Scientist: The target is a DUF7674 family protein from the Chryseobacterium group: MNKLNEEKAVEYIKQSFPKMESEIFSISGEHNFGCVLQLMVDRTKMLLDESNLFEIIEVIKKTEWIYKNGNSYVRYMIENIFVLCFNSLKKRAQTQQWKIIEQEICSDFLTIYNHQTQNNKMINSNY

The starting minibinder is: MRRRRRRSREDEELEEEFRAYRKRAFDFIYERGPGGDFDAMSPEDREEIELFFRLYRIWVDRFD

Co-folded model of the target and the binder:
């Protein structure tokens, strides 16, 4: 069973989103998955500002595919960078925009997101 | 009308410091990551990555 490592995950992102290729090339170490995931987050916020929900959903679905097929490290990084941004998207989105996006998020990502939201409340309460 | 609250100079400086720290952490993870295999990573490096993401979650919640 061969799972995607960070190099293969970045190649999949480049193939899925050709417009990101130049941005990915310009970061140090083009297979730096953390930096690439941060570019994906930044792109998702830009698309929300443009009200381009269709492309946001495409970003989410492609990332869900990577997560499903990724090794433990790829999955960990997606959880802690990409899925973590869902709270930011929800806060920035109009209520109807978020409802549309949320309907397309897979159960795995929603479960992770809900756990992150519960943990965040516990940290803020103790902090 | 969608209106973003103006950020203070202090908030902008803190966010820049976080972005610099995040970049260094991602570079550290990339340089030390054994092709993305946590099982091959030293316990010390793994602990550092986990600590970073604990702090990262706090910063993302504050600035997003």
């Amino acid at each position: 069973m061969n799972k995607l490592n960070e190099e293969k995950a970045v190649e999949y992102i480049k193939q899925s989103f050709p417009k990101m290729e130049s941005e990915i090339f310009s970061i140090s170490g083009e297979h730096n998955f953390g930096c690439v995931l941060q570019l994906m987050v930044d792109r998702t916020k830009m698309l929300l500002d443009e009200s381009n929900l269709f492309e946001i959903i495409e970003v989410i679905k492609k990332t869900e595919w990577i997560y499903k097929n990724g090794n433990s490290y790829v999955r960990y990084m997606i959880e802690n960078i990409f899925v973590l941004c869902f709270n930011s998207l929800k806060k920035r989105a109009q209520t109807q925009q978020w409802k549309i996006i949320e309907q397309e998020i897979c159960s795995d990502f929603l479960t992770i997101y809900n756990h992150q939201t519960q943990n965040n409340k516990m940290i803020n309460s103790n902090y | 009308m969608r209106r973003r609250r103006r950020r203070s100079r202090e908030d902008e400086e803190l966010e820049e410091e976080f972005r610099a720290y995040r970049k260094r952490a991602f570079d550290f993870i990339y340089e030390r990551g054994p092709g993305g295999d946590f099982d091959a990573m030293s316990p010390e490096d793994r602990e550092e990555i986990e600590l970073f993401f604990r702090l990262y979650r706090i910063w993302v919640d504050r600035f997003d």

Colleague: All structures and binding changes here are computational predictions, not measurements.

Scientist: The first round substitutes I49N, F53I and R57H in the binder's second helix. I49 grazes target Y76, F53 lies against target Y76, M77, N80 and I81, and R57 hydrogen-bonds to target N80 and touches L84. What happens?

Colleague: The variant scores far below the starting design, which remains the incumbent. The model cannot place it reliably. Losing F53's broad ring may matter, but the substitutions cannot be separated.

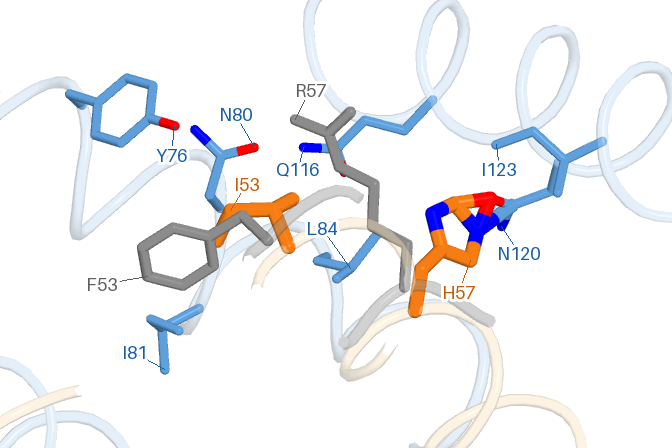
Binder F53I and R57H near target Y76, N80, I81 and L84, with old side chains gray, new ones orange and target residues blue. In every panel, a dashed line is a polar contact in that particular model; the description keeps to bonds found in a majority of the models.

Scientist: What about Y56H? That second-helix tyrosine hydrogen-bonds to target Q38 and touches L84.

Colleague: Predicted binding is essentially unchanged, so Y56 stays. Histidine bonds to the backbone of target N80 instead, perhaps compensating for the lost contacts.

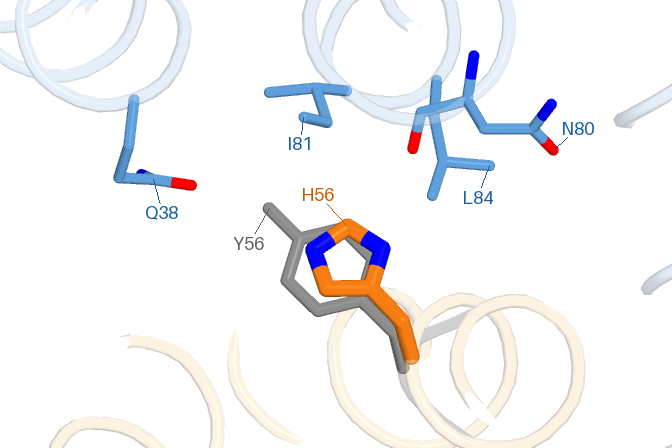
Binder Y56H with target Q38, N80, I81 and L84.

Scientist: Next come R4H, F26M and I49A. R4 has no stable contact, and I49 brushes target Y76. F26, in the first helix, meets target G34, C35 and I81 and makes a backbone hydrogen bond with N32.

Colleague: This design is much less likely to bind, by the model, and is dropped. Its placement is uncertain. Flexible methionine may replace the ring poorly, though nothing isolates that change.

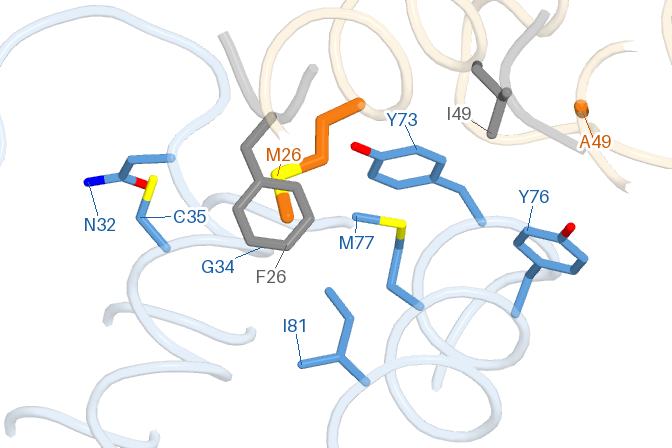
Binder F26M and I49A near target N32, G34, C35, Y76 and I81.

Scientist: And Y30F, F53Q and R57A? First-helix Y30 rests against target loop residues H31 and N32, while F53 and R57 cover the target helix around N80.

Colleague: Together they are predicted to weaken binding greatly, so the incumbent stands. Again no trustworthy pose emerges. Both variants replacing F53 and R57 fare badly, suggesting that at least one matters.

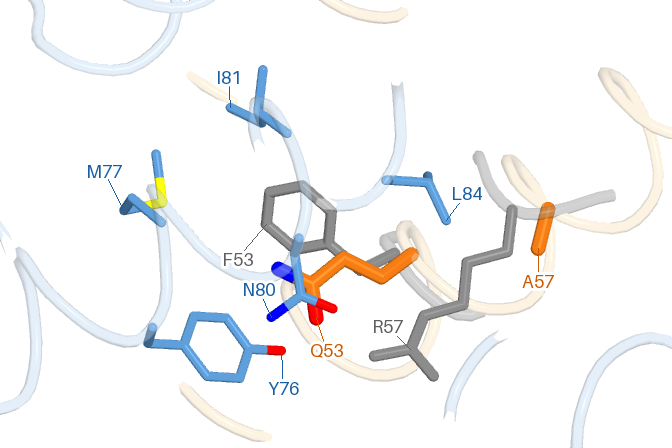
Binder F53Q and R57A, overlaid on the earlier design's pose, with target Y76, M77, N80, I81 and L84.

Scientist: Take Y30Q, E31R and D64G. Y30 touches target H31 and N32, binder E31 has no lasting partner, and terminal D64 forms a salt bridge with target K45.

Colleague: This scores above the incumbent and replaces it. Q30 hydrogen-bonds to the backbone of target H31 and still touches N32, G64's backbone bonds to target K45 and S88, and R31 remains unengaged. Binder Y56 gains target C85, while binder R22 loses its bond to target Q38. Glutamine's amide plausibly suits the loop's backbone, but the gain belongs to the whole set.

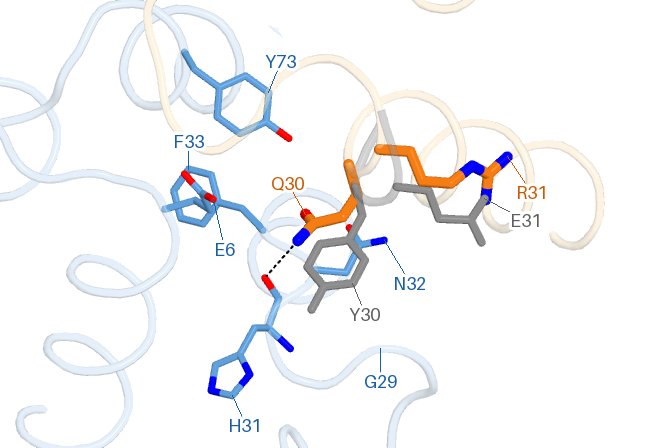
Binder Y30Q and E31R near target H31, N32, F33 and Y73.

Scientist: How about G35F, I49L and R57H? Binder loop residue G35 skims target E6, and I49 touches target Y76. R57 now meets target L84 and hydrogen-bonds to N120 and the Q116 backbone.

Colleague: The model expects weaker binding, so none is kept. F35 touches target Y73 and makes a backbone bond with E6, and L49 retains Y76. H57 touches target L84 and N120 without arginine's hydrogen bonds, and binder Y56 loses target C85. Histidine's shorter reach may contribute.

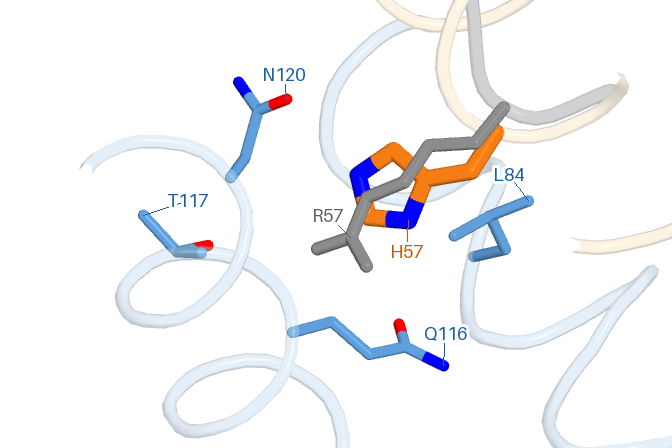
Binder R57H with target L84, Q116, T117 and N120.

Scientist: What does G33V do? This binder loop glycine only grazes target Y73.

Colleague: It is predicted to strengthen binding and becomes the incumbent. Valine settles against target Y73, and binder R22 regains its bond to target Q38. The added nonpolar surface probably covers more of the tyrosine ring.

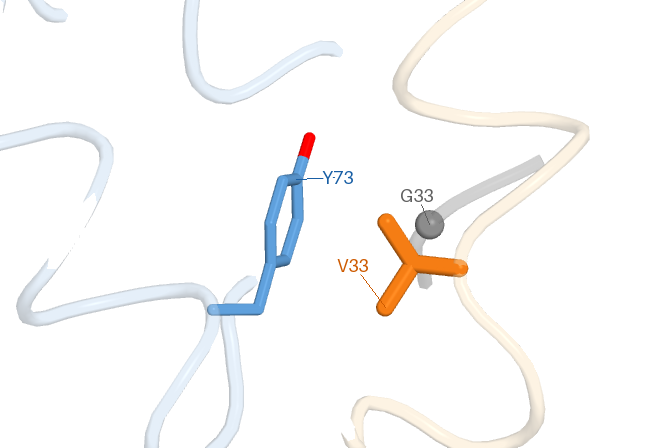
Binder G33V with target Y73.

Scientist: And E50D, in the second helix? The glutamate brushes target Y76.

Colleague: It scores level with the incumbent, so E50 stays. Aspartate hydrogen-bonds to target Y76, but that may merely replace bonds to water.

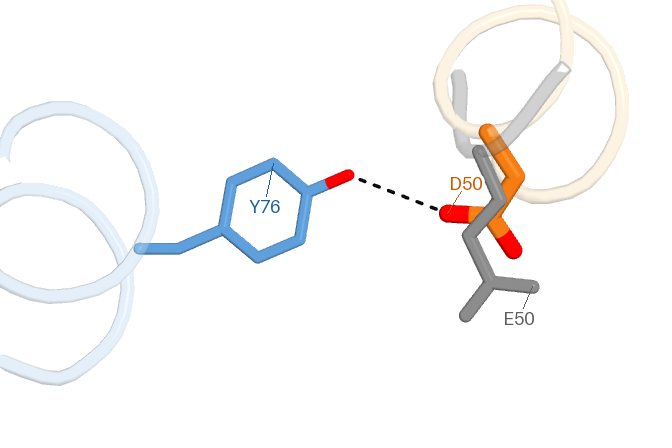
Binder E50D with target Y76.

Scientist: Consider Y56W. The tyrosine bonds to target Q38 and contacts I81, L84 and C85.

Colleague: Predicted binding weakens sharply, and Y56 remains. Tryptophan touches target Q38 and L84 and bonds to the N80 backbone, but loses I81, C85 and the Q38 bond. Since histidine is tolerated without that bond, bulk is the likelier problem.

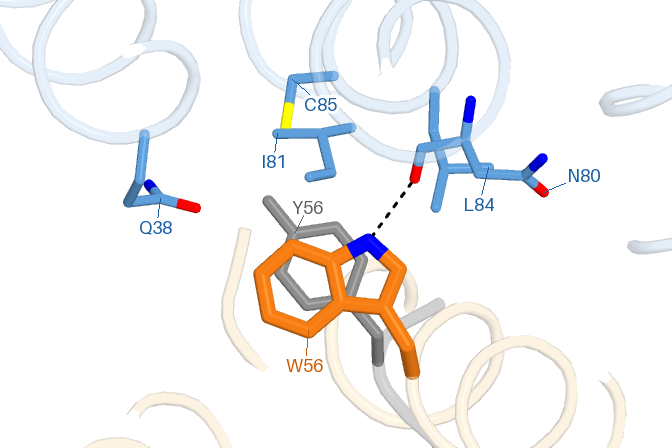
Binder Y56W with target Q38, N80, I81, L84 and C85.

Scientist: Then Q30S, Y56T and D61F? Q30 bonds to the backbone of target H31 and F33, Y56 spans target Q38 to L84, and second-helix D61 forms a salt bridge with target K91.

Colleague: That combination lands far below the incumbent and is discarded. S30 keeps only target N32, and T56 hardly reaches L84. F61 contacts target N87, Q116, T117 and N120 and makes a backbone bond with K91. Binder R19 also pairs with target D42, while binder R22 and V60 lose packing. The gains apparently cannot offset the losses.

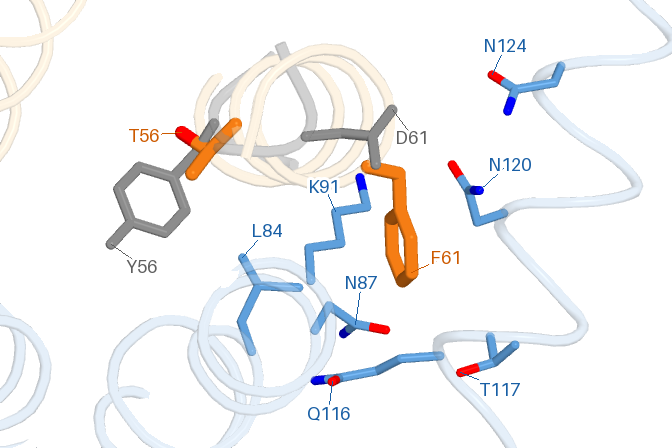
Binder D61F and Y56T near target L84, N87, K91, Q116, T117 and N120.

Scientist: What of I29T? This first-helix isoleucine sits against target Y73 and M77.

Colleague: The prediction hardly moves, and I29 is retained. Threonine keeps both partners, though binder Y56 loses target C85. Its similar branched shape may suffice.

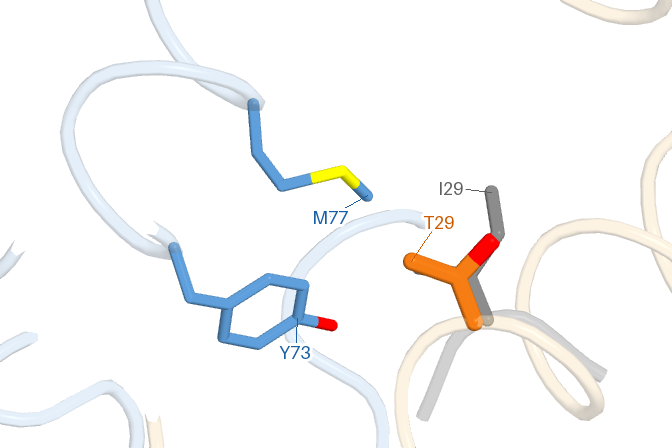
Binder I29T with target Y73 and M77.

Scientist: Now D27A, F38I and D61A. First-helix D27 hydrogen-bonds to target N32, and D61 pairs with target K91. Binder loop residue F38 touches target S72, Y73 and Y76, with a backbone bond to S72.

Colleague: By the model, this is more likely to bind, making it the incumbent. The alanines scarcely reach their former partners, and I38 keeps target S72 and Y76. Binder F26 gains target M77, binder Q30 gains target Y73, and binder G36 bonds to Y73 backbone to backbone, while binder K23 loosens from target C35. The smaller isoleucine may let the loop settle closer, though no substitution is isolated.

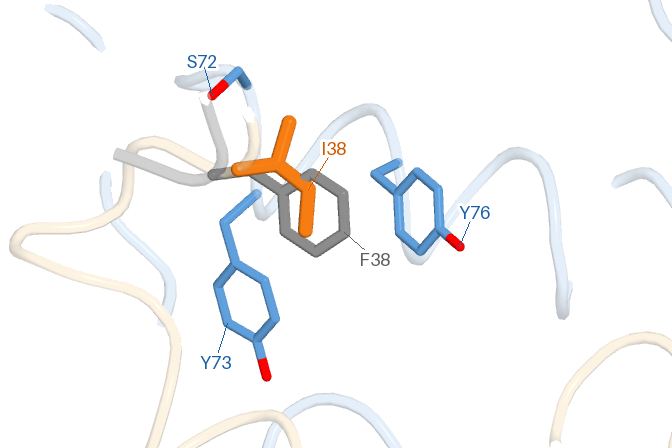
Binder F38I with target S72, Y73 and Y76.

Scientist: And K23R, S42D and Y56H? First-helix K23 grazes target C35, loop residue S42 has no regular partner, and Y56 bonds to target Q38 and touches I81 and L84.

Colleague: Expected binding stays about the same, so none carries forward. R23 brushes target H31, and D42 finds no partner. H56 touches target L84 and again bonds to the N80 backbone. Binder E50 gains a bond to target Y76 as binder V60 loses target C85, so the exchanges may balance.

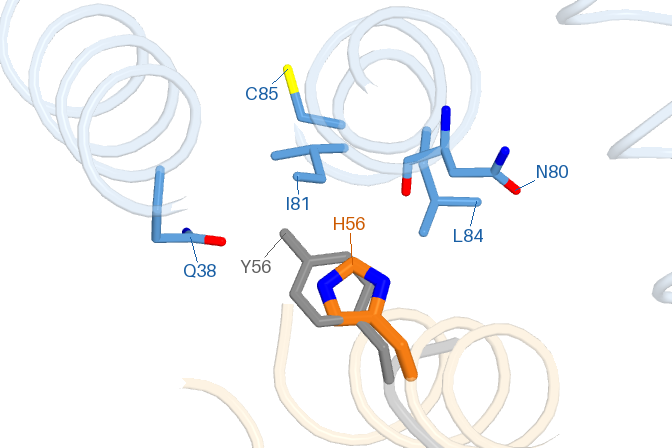
Binder Y56H with target Q38, N80, I81, L84 and C85.

Scientist: How do I29K, Q30R and I49V fare? I29 touches target Y73 and M77, Q30 bonds to target Y73 and the H31 and F33 backbone, and I49 meets target Y76.

Colleague: They score far below the incumbent and are left out. V49 keeps target Y76, but K29 and R30 hold no stable contacts, and binder F26 loses target M77. Long, charged side chains probably suit this partly nonpolar patch poorly.

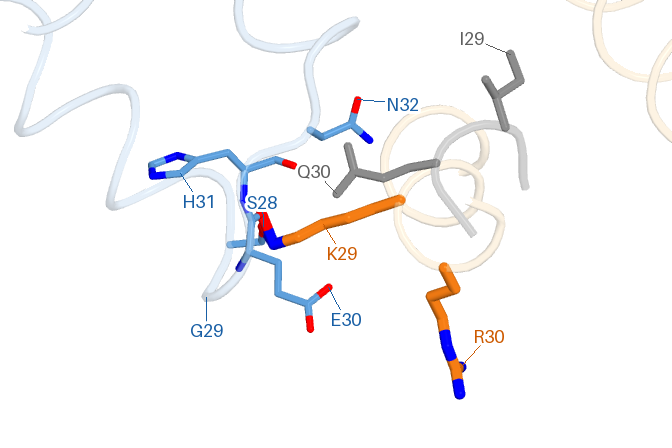
Binder Q30R and I29K near target E30, H31 and N32, with the old binder overlaid on the new pose.

Scientist: What about G36Y, I38N and R46F? Binder G36 and I38 make backbone bonds with target S72, G36 also bonds to Y73, and I38 touches Y76. Second-helix R46 skims target Y76.

Colleague: The model predicts much weaker binding, so the incumbent holds. F46 contacts target Y76 and binder E50 bonds to it, but Y36 and N38 disengage. Binder Q30 loses target Y73, and F26 loses M77. The loop may need glycine's flexibility, isoleucine's nonpolar surface, or both.

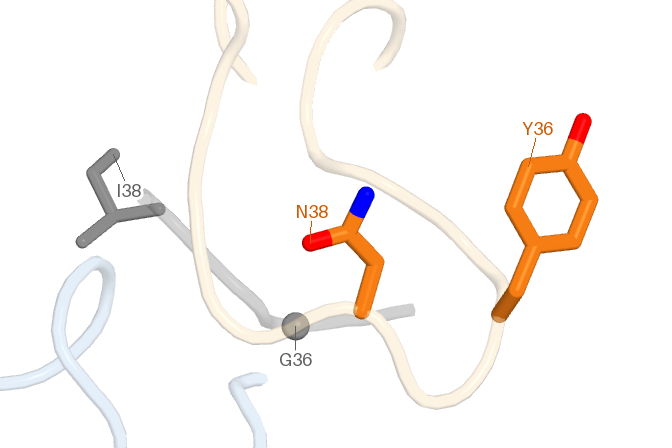
Binder G36Y and I38N, with the old binder overlaid on the new pose.

Scientist: And E50D on this incumbent, where the glutamate still grazes target Y76?

Colleague: It again scores about even and is not adopted. The bond to target Y76 returns, seemingly adding little.

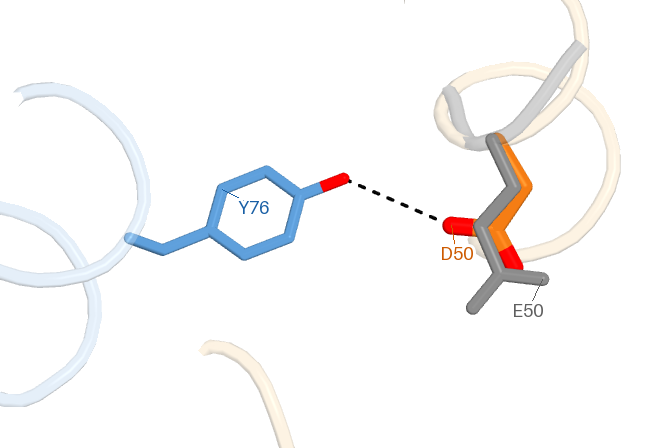
Binder E50D beside target Y76.

Scientist: Which design comes out best?

Colleague: The one carrying D27A, Y30Q, E31R, G33V, F38I, D61A and D64G. It scores far above the start, with a confidently predicted interface: MRRRRRRSREDEELEEEFRAYRKRAFAFIQRRVPGGDIDAMSPEDREEIELFFRLYRIWVARFG

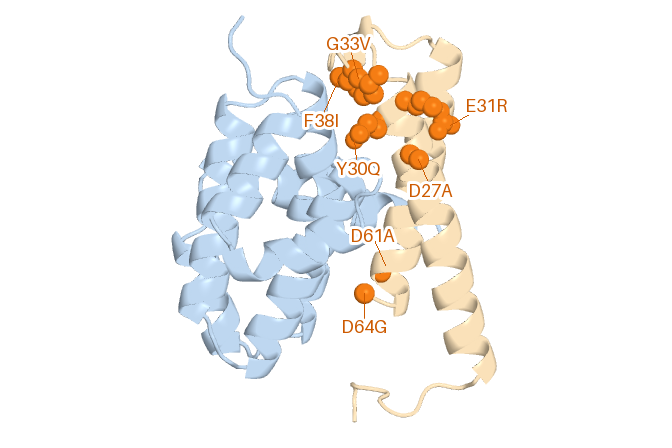
The final complex, with the target pale blue, the binder pale orange and side chains differing from the start as orange spheres.

Scientist: So what does this target want?

Colleague: The predictions favor nonpolar cover over target Y73, Y76, M77 and I81, supplied by binder F26, I29, V33, I38, I49 and F53. Valine at 33 is the only individually demonstrated gain in the model, and threonine is tolerated at 29. Binder Q30 offers an amide to the target's backbone at H31 and F33, while the backbone of binder G36 and I38 grips target S72. Near target L84, binder position 56 suits tyrosine or histidine, alongside R57 and V60.

They disfavor tryptophan at binder 56. With less certainty, since these changes come in groups, they disfavor removing the rings at 26 and 53, positive charges at 29 and 30, and a bulky 36 with a polar 38. The salt bridges to target K45 and K91 appear dispensable, and an extra hydrogen bond to target Y76 brings no predicted benefit.